# Side-chain substitutions in a minibinder against a Listeria acetyltransferase

The surface covered by this 69-residue minibinder took in the N-terminal segment of 2,3,4,5-tetrahydropyridine-2,6-dicarboxylate N-acetyltransferase from Listeria, along with nearby strands, loops and a helix. None of the binders was made or assayed, so all structures and binding effects are computational predictions.

Target sequence: MAPLSYSYELLKDDVHFILAIGNVDDRFEVAKRVMHIPENRYATIIHPDAYVDRTVKIGAGTYISANAAIMHDVSIGHHTSILTGSVIEYESRIGSFVNISPNATLCGNVCVDDISFVGAGASIIQGITLGKRNLIGAGATVIRDVADNSLALGTPAMSKPRKTETTLFNVFF

Starting binder: MSEEKEFFLVIVKLKKQENGIYRLELTEDSDEEDLKELIKALGGSPNINVKKPKDSFRLVAFFAREKKR

In silico complex, binder last:
Amino acid sequence: MAPLSYSYELLKDDVHFILAIGNVDDRFEVAKRVMHIPENRYATIIHPDAYVDRTVKIGAGTYISANAAIMHDVSIGHHTSILTGSVIEYESRIGSFVNISPNATLCGNVCVDDISFVGAGASIIQGITLGKRNLIGAGATVIRDVADNSLALGTPAMSKPRKTETTLFNVFF
Amino acid sequence: MSEEKEFFLVIVKLKKQENGIYRLELTEDSDEEDLKELIKALGGSPNINVKKPKDSFRLVAFFAREKKR
């Protein structure tokens, strides 16, 4: 393993990059530290058991895991992770630096803005907009839009402003 | 300045298998623990698809780790 600054030397080689960082705030921070890497040098990685409709647009550096199902006319930004068994229904728009955790379900026409974390097993009903830097708790059922920088928990989910130290870890422990 | 986390990079290899799927493999610049951490970050399987057409190439993965012993 090597320091991040070694990426300057590695750019001279024929390599590709990925931000393999689970926490979305940290992933965004590292991306800023290595902004010298052009977007076209990031790999887009799709597990062979994922379903991705042919109409889907996927940004550089995004990872799609096993048994994820991404339906028609979905768009996904850069450096986003769509994790195991998650479902993204038609015409949804997913931003950059987003995590869609295992078994989360986004119904049709859902918008998830940048640097947001959707917890494992969460369900987002059709037409909902999730703002930037949101934390959606595991198993939450979201039936109303969620403003920027918010934490949403429960069934049905209730949202409140998020504090900087709040993560899914902090919420459960 | 944050002191909770350490950021680093590792270098692995992606090699296209006979079935057309890529496998994550060690390089001279990585060890078994580095590869294990990357496999976990990518959903627990060393097998992936990549949109690049090369049969073999190097992948530089950025990680975060909390400082521990």

Each variant was built on, and compared with, the working design, meaning the best one so far. Substitutions always refer to the binder.

## Variant 1

Ile11Thr/Lys52Met/Val60Arg changed two strand residues and one in a loop. Ile11 had touched target Leu10, Lys52 target His16, and Val60 target Leu10, Val15 and Phe17. The variant was predicted to weaken binding and was dropped.

Met52 added target Ala43, and Arg60 kept the backbone hydrogen bonds to target His16 and Ile18. However, neither Thr11 nor Arg60 held target Leu10, suggesting that this greasy patch was poorly served by polar side chains.

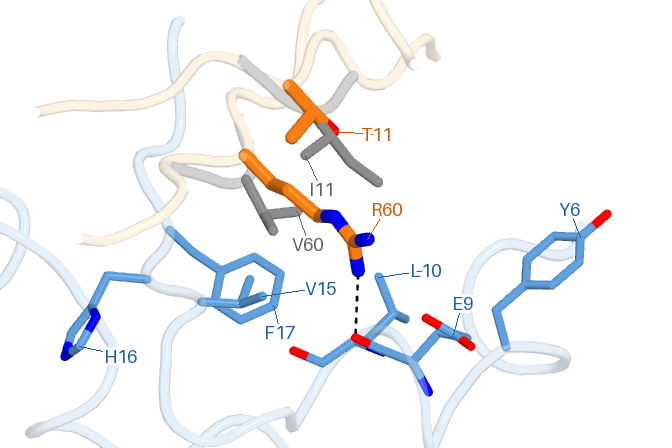
Val60Arg and Ile11Thr near target Leu10, Val15 and Phe17, with old side chains gray, new ones orange and target residues blue. In every panel, a dashed line is a polar contact in that particular model; only those that persist from model to model count as bonds in the text.

## Variant 2

Leu42Phe/Ser45Asp altered loop residues lying against target Tyr63 and His47, respectively. Predicted binding was essentially unchanged, and neither substitution was kept.

Phe42 additionally reached target Ile18 and Ile45, while Asp45 hydrogen-bonded to target His47. Asp45 also sat near target Asp49, where repulsion may have offset those additions.

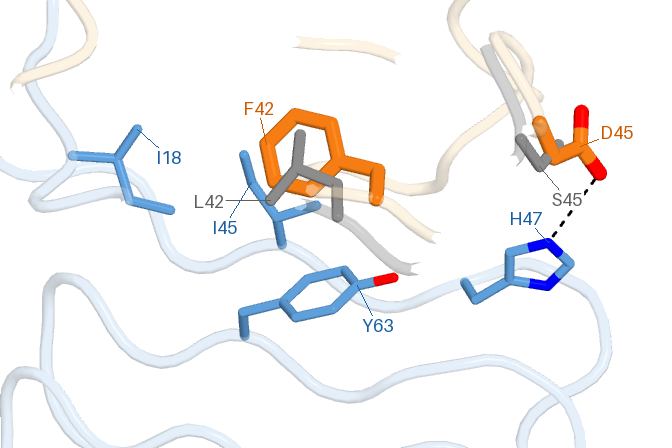
Leu42Phe and Ser45Asp with target Ile18, Ile45, His47 and Tyr63.

## Variant 3

In Ile48Glu/Phe62Val/Ala64Ile, the outgoing Ile48 had rested on target Ile45, and Ala64 on target Ile21. Phe62 had filled a pocket that included target Leu4, Phe17, Leu19, Val30, Val34 and Ile37. A large predicted loss ruled the variant out.

No reliable bound structure emerged. Valine was plausibly too small for the pocket, although the other substitutions could have contributed.

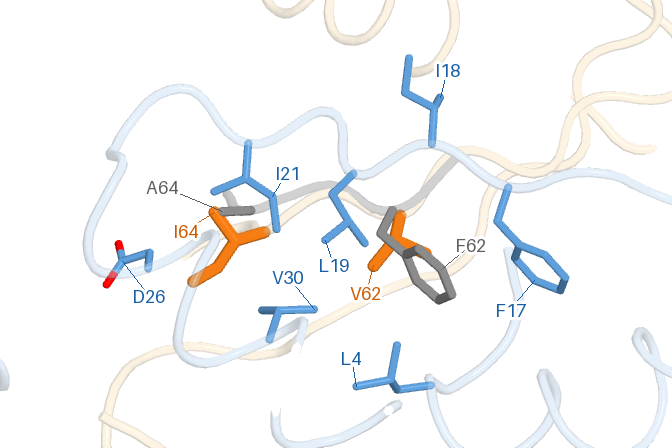
Phe62Val and Ala64Ile with target Leu4, Phe17, Leu19, Ile21 and Val30.

## Variant 4

Phe7Trp/Ile11Trp enlarged two residues of the first strand. Phe7 had lain against target Leu4, Asp26, Val30 and Arg33, and Ile11 against target Leu10. The pair was predicted to weaken binding severely and was discarded.

The binder could not be placed with confidence. One or both indole rings may have been too bulky.

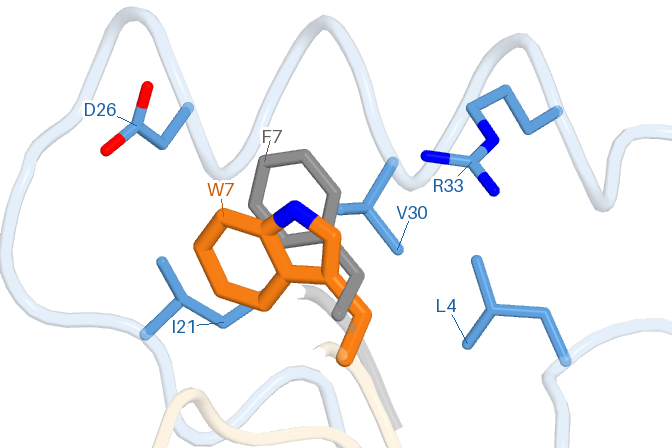
Phe7Trp with target Leu4, Asp26, Val30 and Arg33.

## Variant 5

Lys51Ser/Lys54Asn/Leu59Gln replaced two loop lysines and a fourth-strand leucine. Lys51 had touched target Thr44, Lys54 had formed a salt bridge with target Asp14, and Leu59 had covered target His16, Phe17 and Ile18. The result was a predicted loss, so the working design stood.

The binding mode was uncertain. Putting an amide on a hydrophobic surface could have been costly, as could giving up the salt bridge.

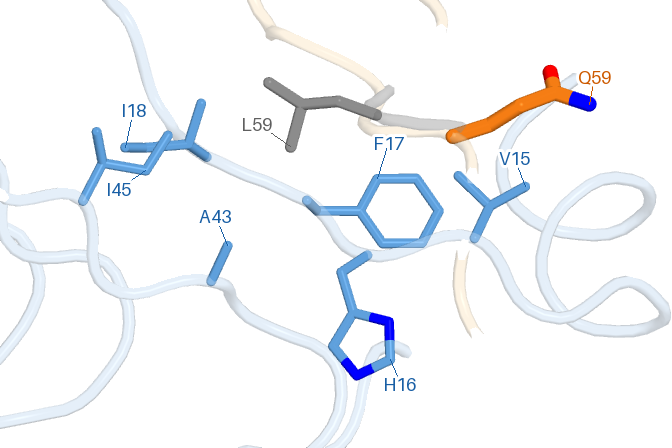
Leu59Gln with target His16, Phe17 and Ile18.

## Variant 6

Lys54Tyr/Phe63Trp exchanged the salt-bridge partner of target Asp14 and a fourth-strand ring resting on target Ala20. Binding was predicted to weaken, and both were set aside.

Tyr54 leaned on target His16 instead, which binder Leu59 no longer touched. Trp63 still reached only target Ala20, so its extra bulk apparently did little to repay the missing charge pair.

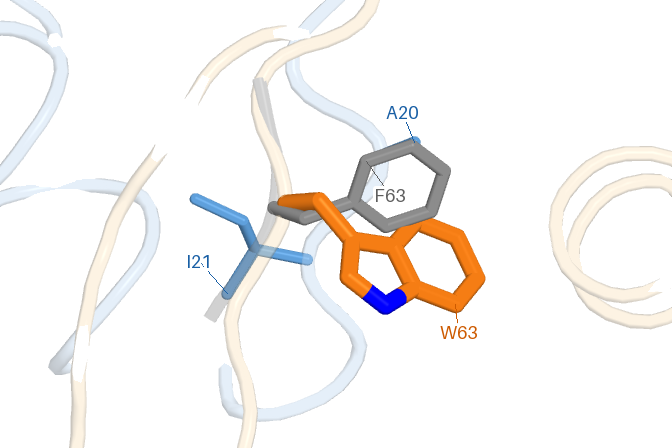
Phe63Trp beside target Ala20 and Ile21.

## Variant 7

Lys51Leu/Phe62Arg changed the contact with target Thr44 and the ring in the pocket around target Phe17 and Leu19. The predicted loss was large, and the variant went no further.

No dependable complex was obtained. Burying a charge among nonpolar side chains was the likeliest problem, though Leu51 was not examined alone.

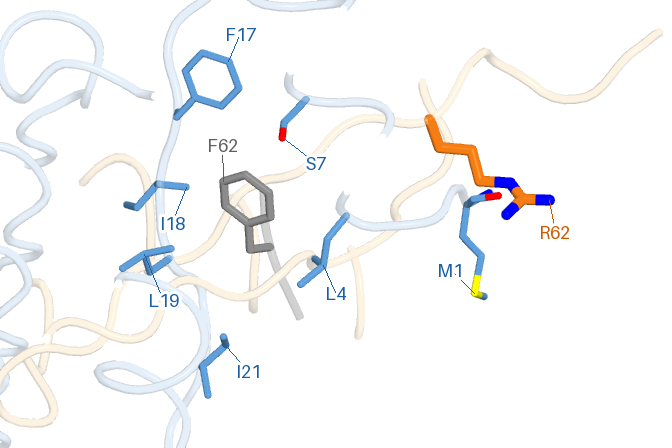
Phe62Arg, overlaid on the earlier design's pose, with target Leu4, Phe17 and Leu19.

## Variant 8

Ile48Gly/Asn49Lys altered the third strand, where Ile48 had contacted target Ile45 and Asn49 had paired its backbone with target Ile46. Predicted binding stayed about level, and the pair was not adopted.

Gly48 only grazed the target, while Lys49 preserved the backbone hydrogen bond. This stretch may have depended more on strand pairing than on the isoleucine side chain.

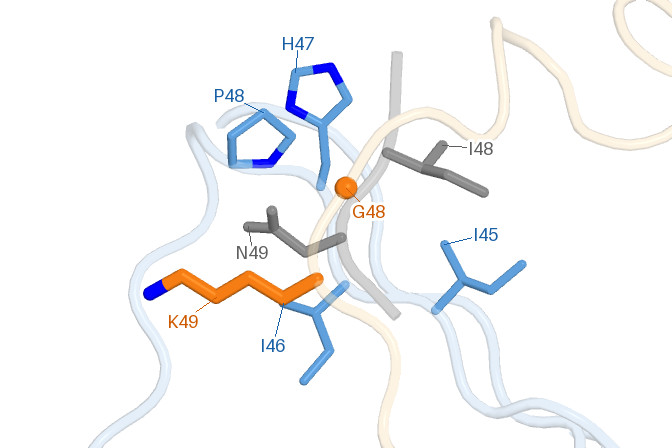
Asn49Lys and Ile48Gly along target Ile45, Ile46, His47 and Pro48.

## Variant 9

Leu59Glu/Ala61Ser modified the fourth strand. Leu59 had covered target His16, Phe17 and Ile18, while Ala61 had brushed target Ile18 and Ala20. The variant was rejected with a large predicted loss.

Its position on the target was unresolved. As with Gln59, a polar group probably suited this surface badly, and a carboxylate would be especially costly to shield from water.

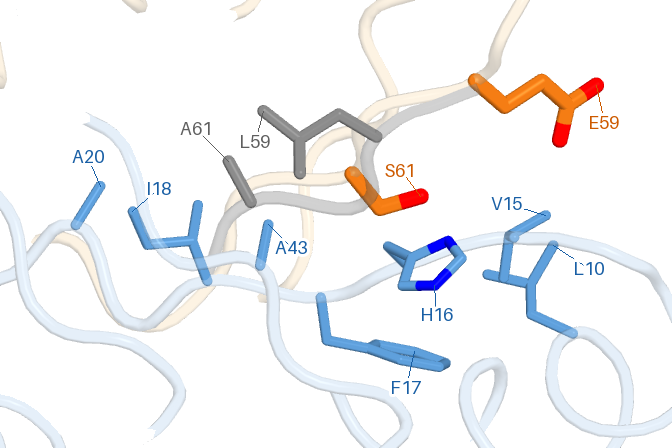
Leu59Glu and Ala61Ser, overlaid on the earlier design's pose, with target His16, Phe17, Ile18 and Ala20.

## Variant 10

Phe7Leu/Phe8Leu/Ile21Ala shrank three side chains. Phe7 had spanned target Leu4, Asp26, Val30 and Arg33, Phe8 had touched target Met1, and binder Ile21 had met target Pro48. No appreciable change in binding was predicted, and the working design remained.

Leu7 retained target Leu4 and Val30, Leu8 retained target Met1, and Ala21 had no lasting contact. Keeping the nonpolar contacts at positions 7 and 8 seemed sufficient.

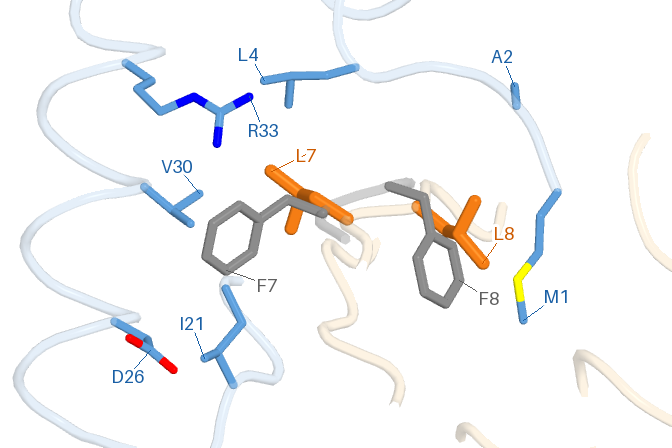
Phe7Leu and Phe8Leu with target Met1, Leu4 and Val30.

## Variant 11

Asn49Arg/Phe63Ile replaced the backbone partner of target Ile46 and the ring on target Ala20. This pair was predicted to strengthen binding and entered the working design.

Arg49 kept the strand pairing, lay against target Ile46 and Pro48, and hydrogen-bonded to the backbone of target Pro48 and Ala50. Ile63 scarcely reached the target. The guanidinium group, with more hydrogen-bond donors than lysine offered, was the likelier contributor, but was not isolated.

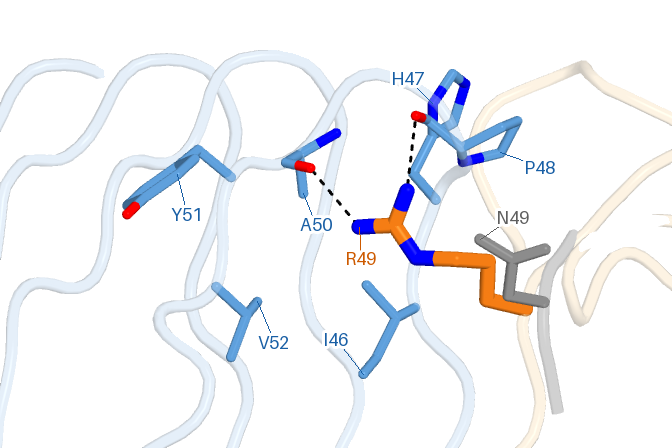
Asn49Arg with target Ile46, Pro48 and Ala50.

## Variant 12

Ile48His/Ile63Met changed a contact with target Ile45 and a residue skimming target Ala20 and Ile21. A predicted gain followed, and both were carried forward.

His48 and Met63 touched the same target residues as their predecessors. Elsewhere, binder Phe57 gained target Ala43 and Leu59 gained target Ile45. The fourth strand may have settled more snugly, though neither substitution directly explained this.

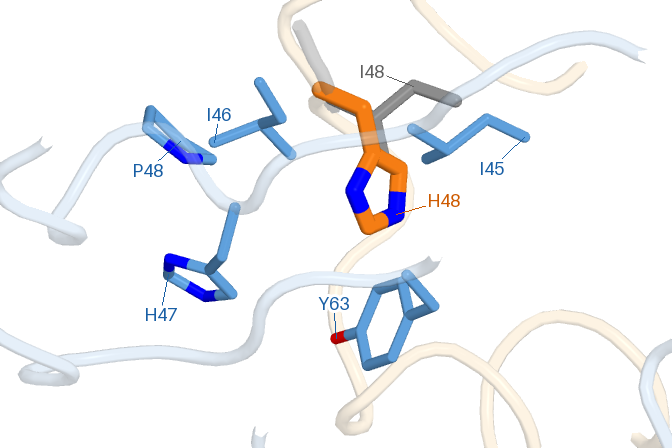
Ile48His with target Ile45, His47 and Tyr63.

## Variant 13

Ala41Phe/Asn47Leu changed a helix residue just reaching target Ala20 and a third-strand residue just reaching target Pro48. The predicted effect was neutral, so neither was retained.

Phe41 settled on target Ala20 and Ile21, while Leu47 remained peripheral. Binder Leu9 lost target Ser7 and Leu10, perhaps cancelling the added packing.

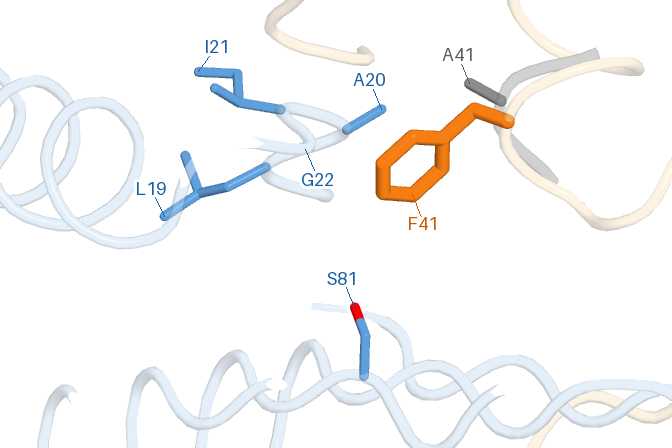
Ala41Phe with target Leu19, Ala20 and Ile21.

## Variant 14

In Phe8Tyr/Asp29Glu/Asn47Tyr, Phe8 had rested on target Met1, the loop residue Asp29 had no persistent target contact, and Asn47 had brushed target Pro48. Binding was predicted to strengthen, making this the working design.

Tyr8 stayed on target Met1, Glu29 remained unengaged, and Tyr47 lightly touched target His47 and Pro48. Binder Ile11 picked up target Tyr6. These small differences left the cause unclear.

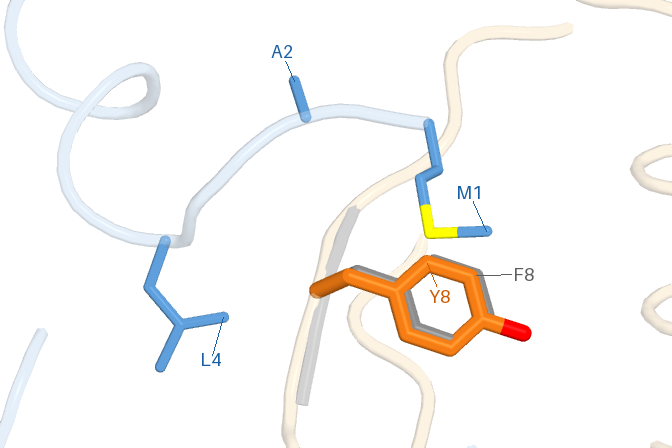
Phe8Tyr with target Met1, Ala2 and Leu4.

## Variant 15

Leu42Ser/Tyr47Glu replaced the loop leucine on target Tyr63 and the tyrosine near target His47 and Pro48. It brought a large predicted loss and was abandoned.

Ser42 kept both the contact and the backbone hydrogen bond with target Tyr63, and Glu47 still grazed target Pro48. The contacts hardly explained the loss, although both substitutions removed nonpolar surface.

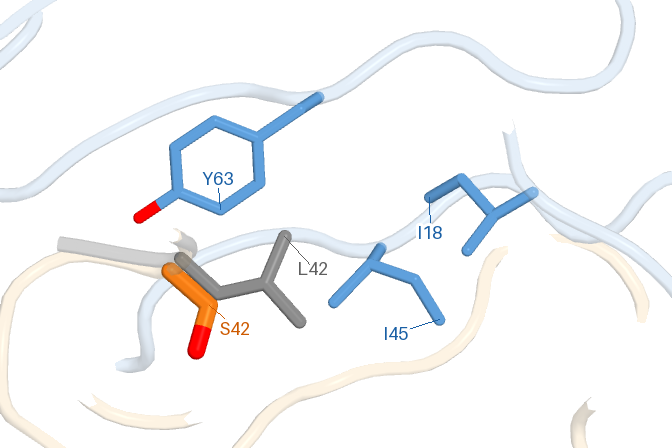
Leu42Ser with target Ile18, Ile45 and Tyr63.

## Variant 16

Tyr47Asn/Lys52Val restored the original residue near target Pro48 and replaced a loop lysine that by then had no stable target contact. Binding was predicted to weaken sharply, so the working design was kept.

Asn47 contacted target Pro48, and Val52 met target His16 and Ala43, while binder Val10 and Asp34 lost their hold on target Met1. Earlier working designs had tolerated Asn47, casting some suspicion on Val52, but the cause remained uncertain.

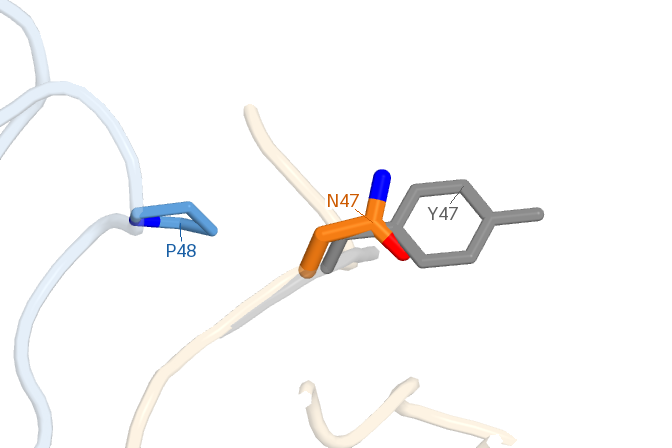
Tyr47Asn beside target Pro48.

## Variant 17

Met1Thr/Arg58Ala/Leu59Pro changed the binder's unengaged first residue and two fourth-strand positions. Arg58 had formed a salt bridge with target Asp13 and paired its backbone with target His16. Leu59 had covered target Phe17, Ile18 and Ile45. The variant showed a large predicted loss and was not kept.

The binder shifted, leaving Ala58 on target Asp14 and Pro59 on target Val15, with Pro59 taking over the backbone bond to target His16. Proline, which lacks an amide hydrogen, probably distorted the strand, while the salt bridge and leucine packing also disappeared.

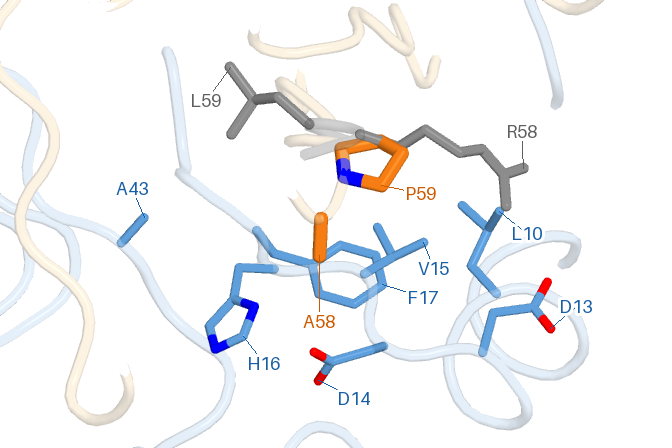
Leu59Pro and Arg58Ala with target Asp13, Val15, His16 and Phe17.

## What the predictions favor

Variant 14 was the best overall, with a confidently modelled interface and a large predicted gain over the start. It carried Phe8Tyr/Asp29Glu/Asn47Tyr/Ile48His/Asn49Arg/Phe63Met.

Final binder: MSEEKEFYLVIVKLKKQENGIYRLELTEESDEEDLKELIKALGGSPYHRVKKPKDSFRLVAFMAREKKR

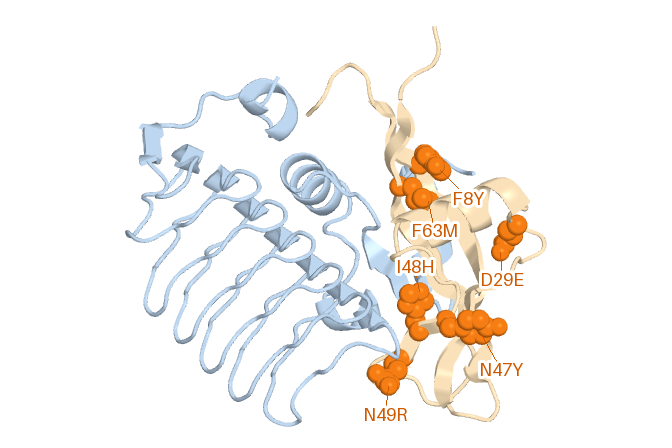
The final complex, with the target pale blue, the binder pale orange and side chains that differ from the start as orange spheres.

Because substitutions came in groups, individual preferences remained inferences. The predictions favored backbone pairing of binder residues 58, 60 and 62 with target His16, Ile18 and Ala20, supported by hydrophobic Leu59 and Val60 and by Phe62 in its pocket. Along the target's N-terminal segment, they favored phenylalanine or leucine at binder position 7 and aliphatic Ile11, beside Leu9, which was never varied.

Around that core, the predictions favored Arg49 hydrogen-bonding to the target backbone near Pro48, Arg58 opposite target Asp13, and a sizeable nonpolar residue at binder position 42. His48, Met63, Tyr8 and Tyr47 accompanied predicted gains for less evident reasons.

The binder changes to avoid were polar or charged residues at 59 and 60, proline at 59, a small or charged residue at 62, and paired tryptophans at 7 and 11. Every variant replacing Lys51, Lys52 or Lys54 also gave a predicted loss, so the predictions favored leaving those loop lysines in place.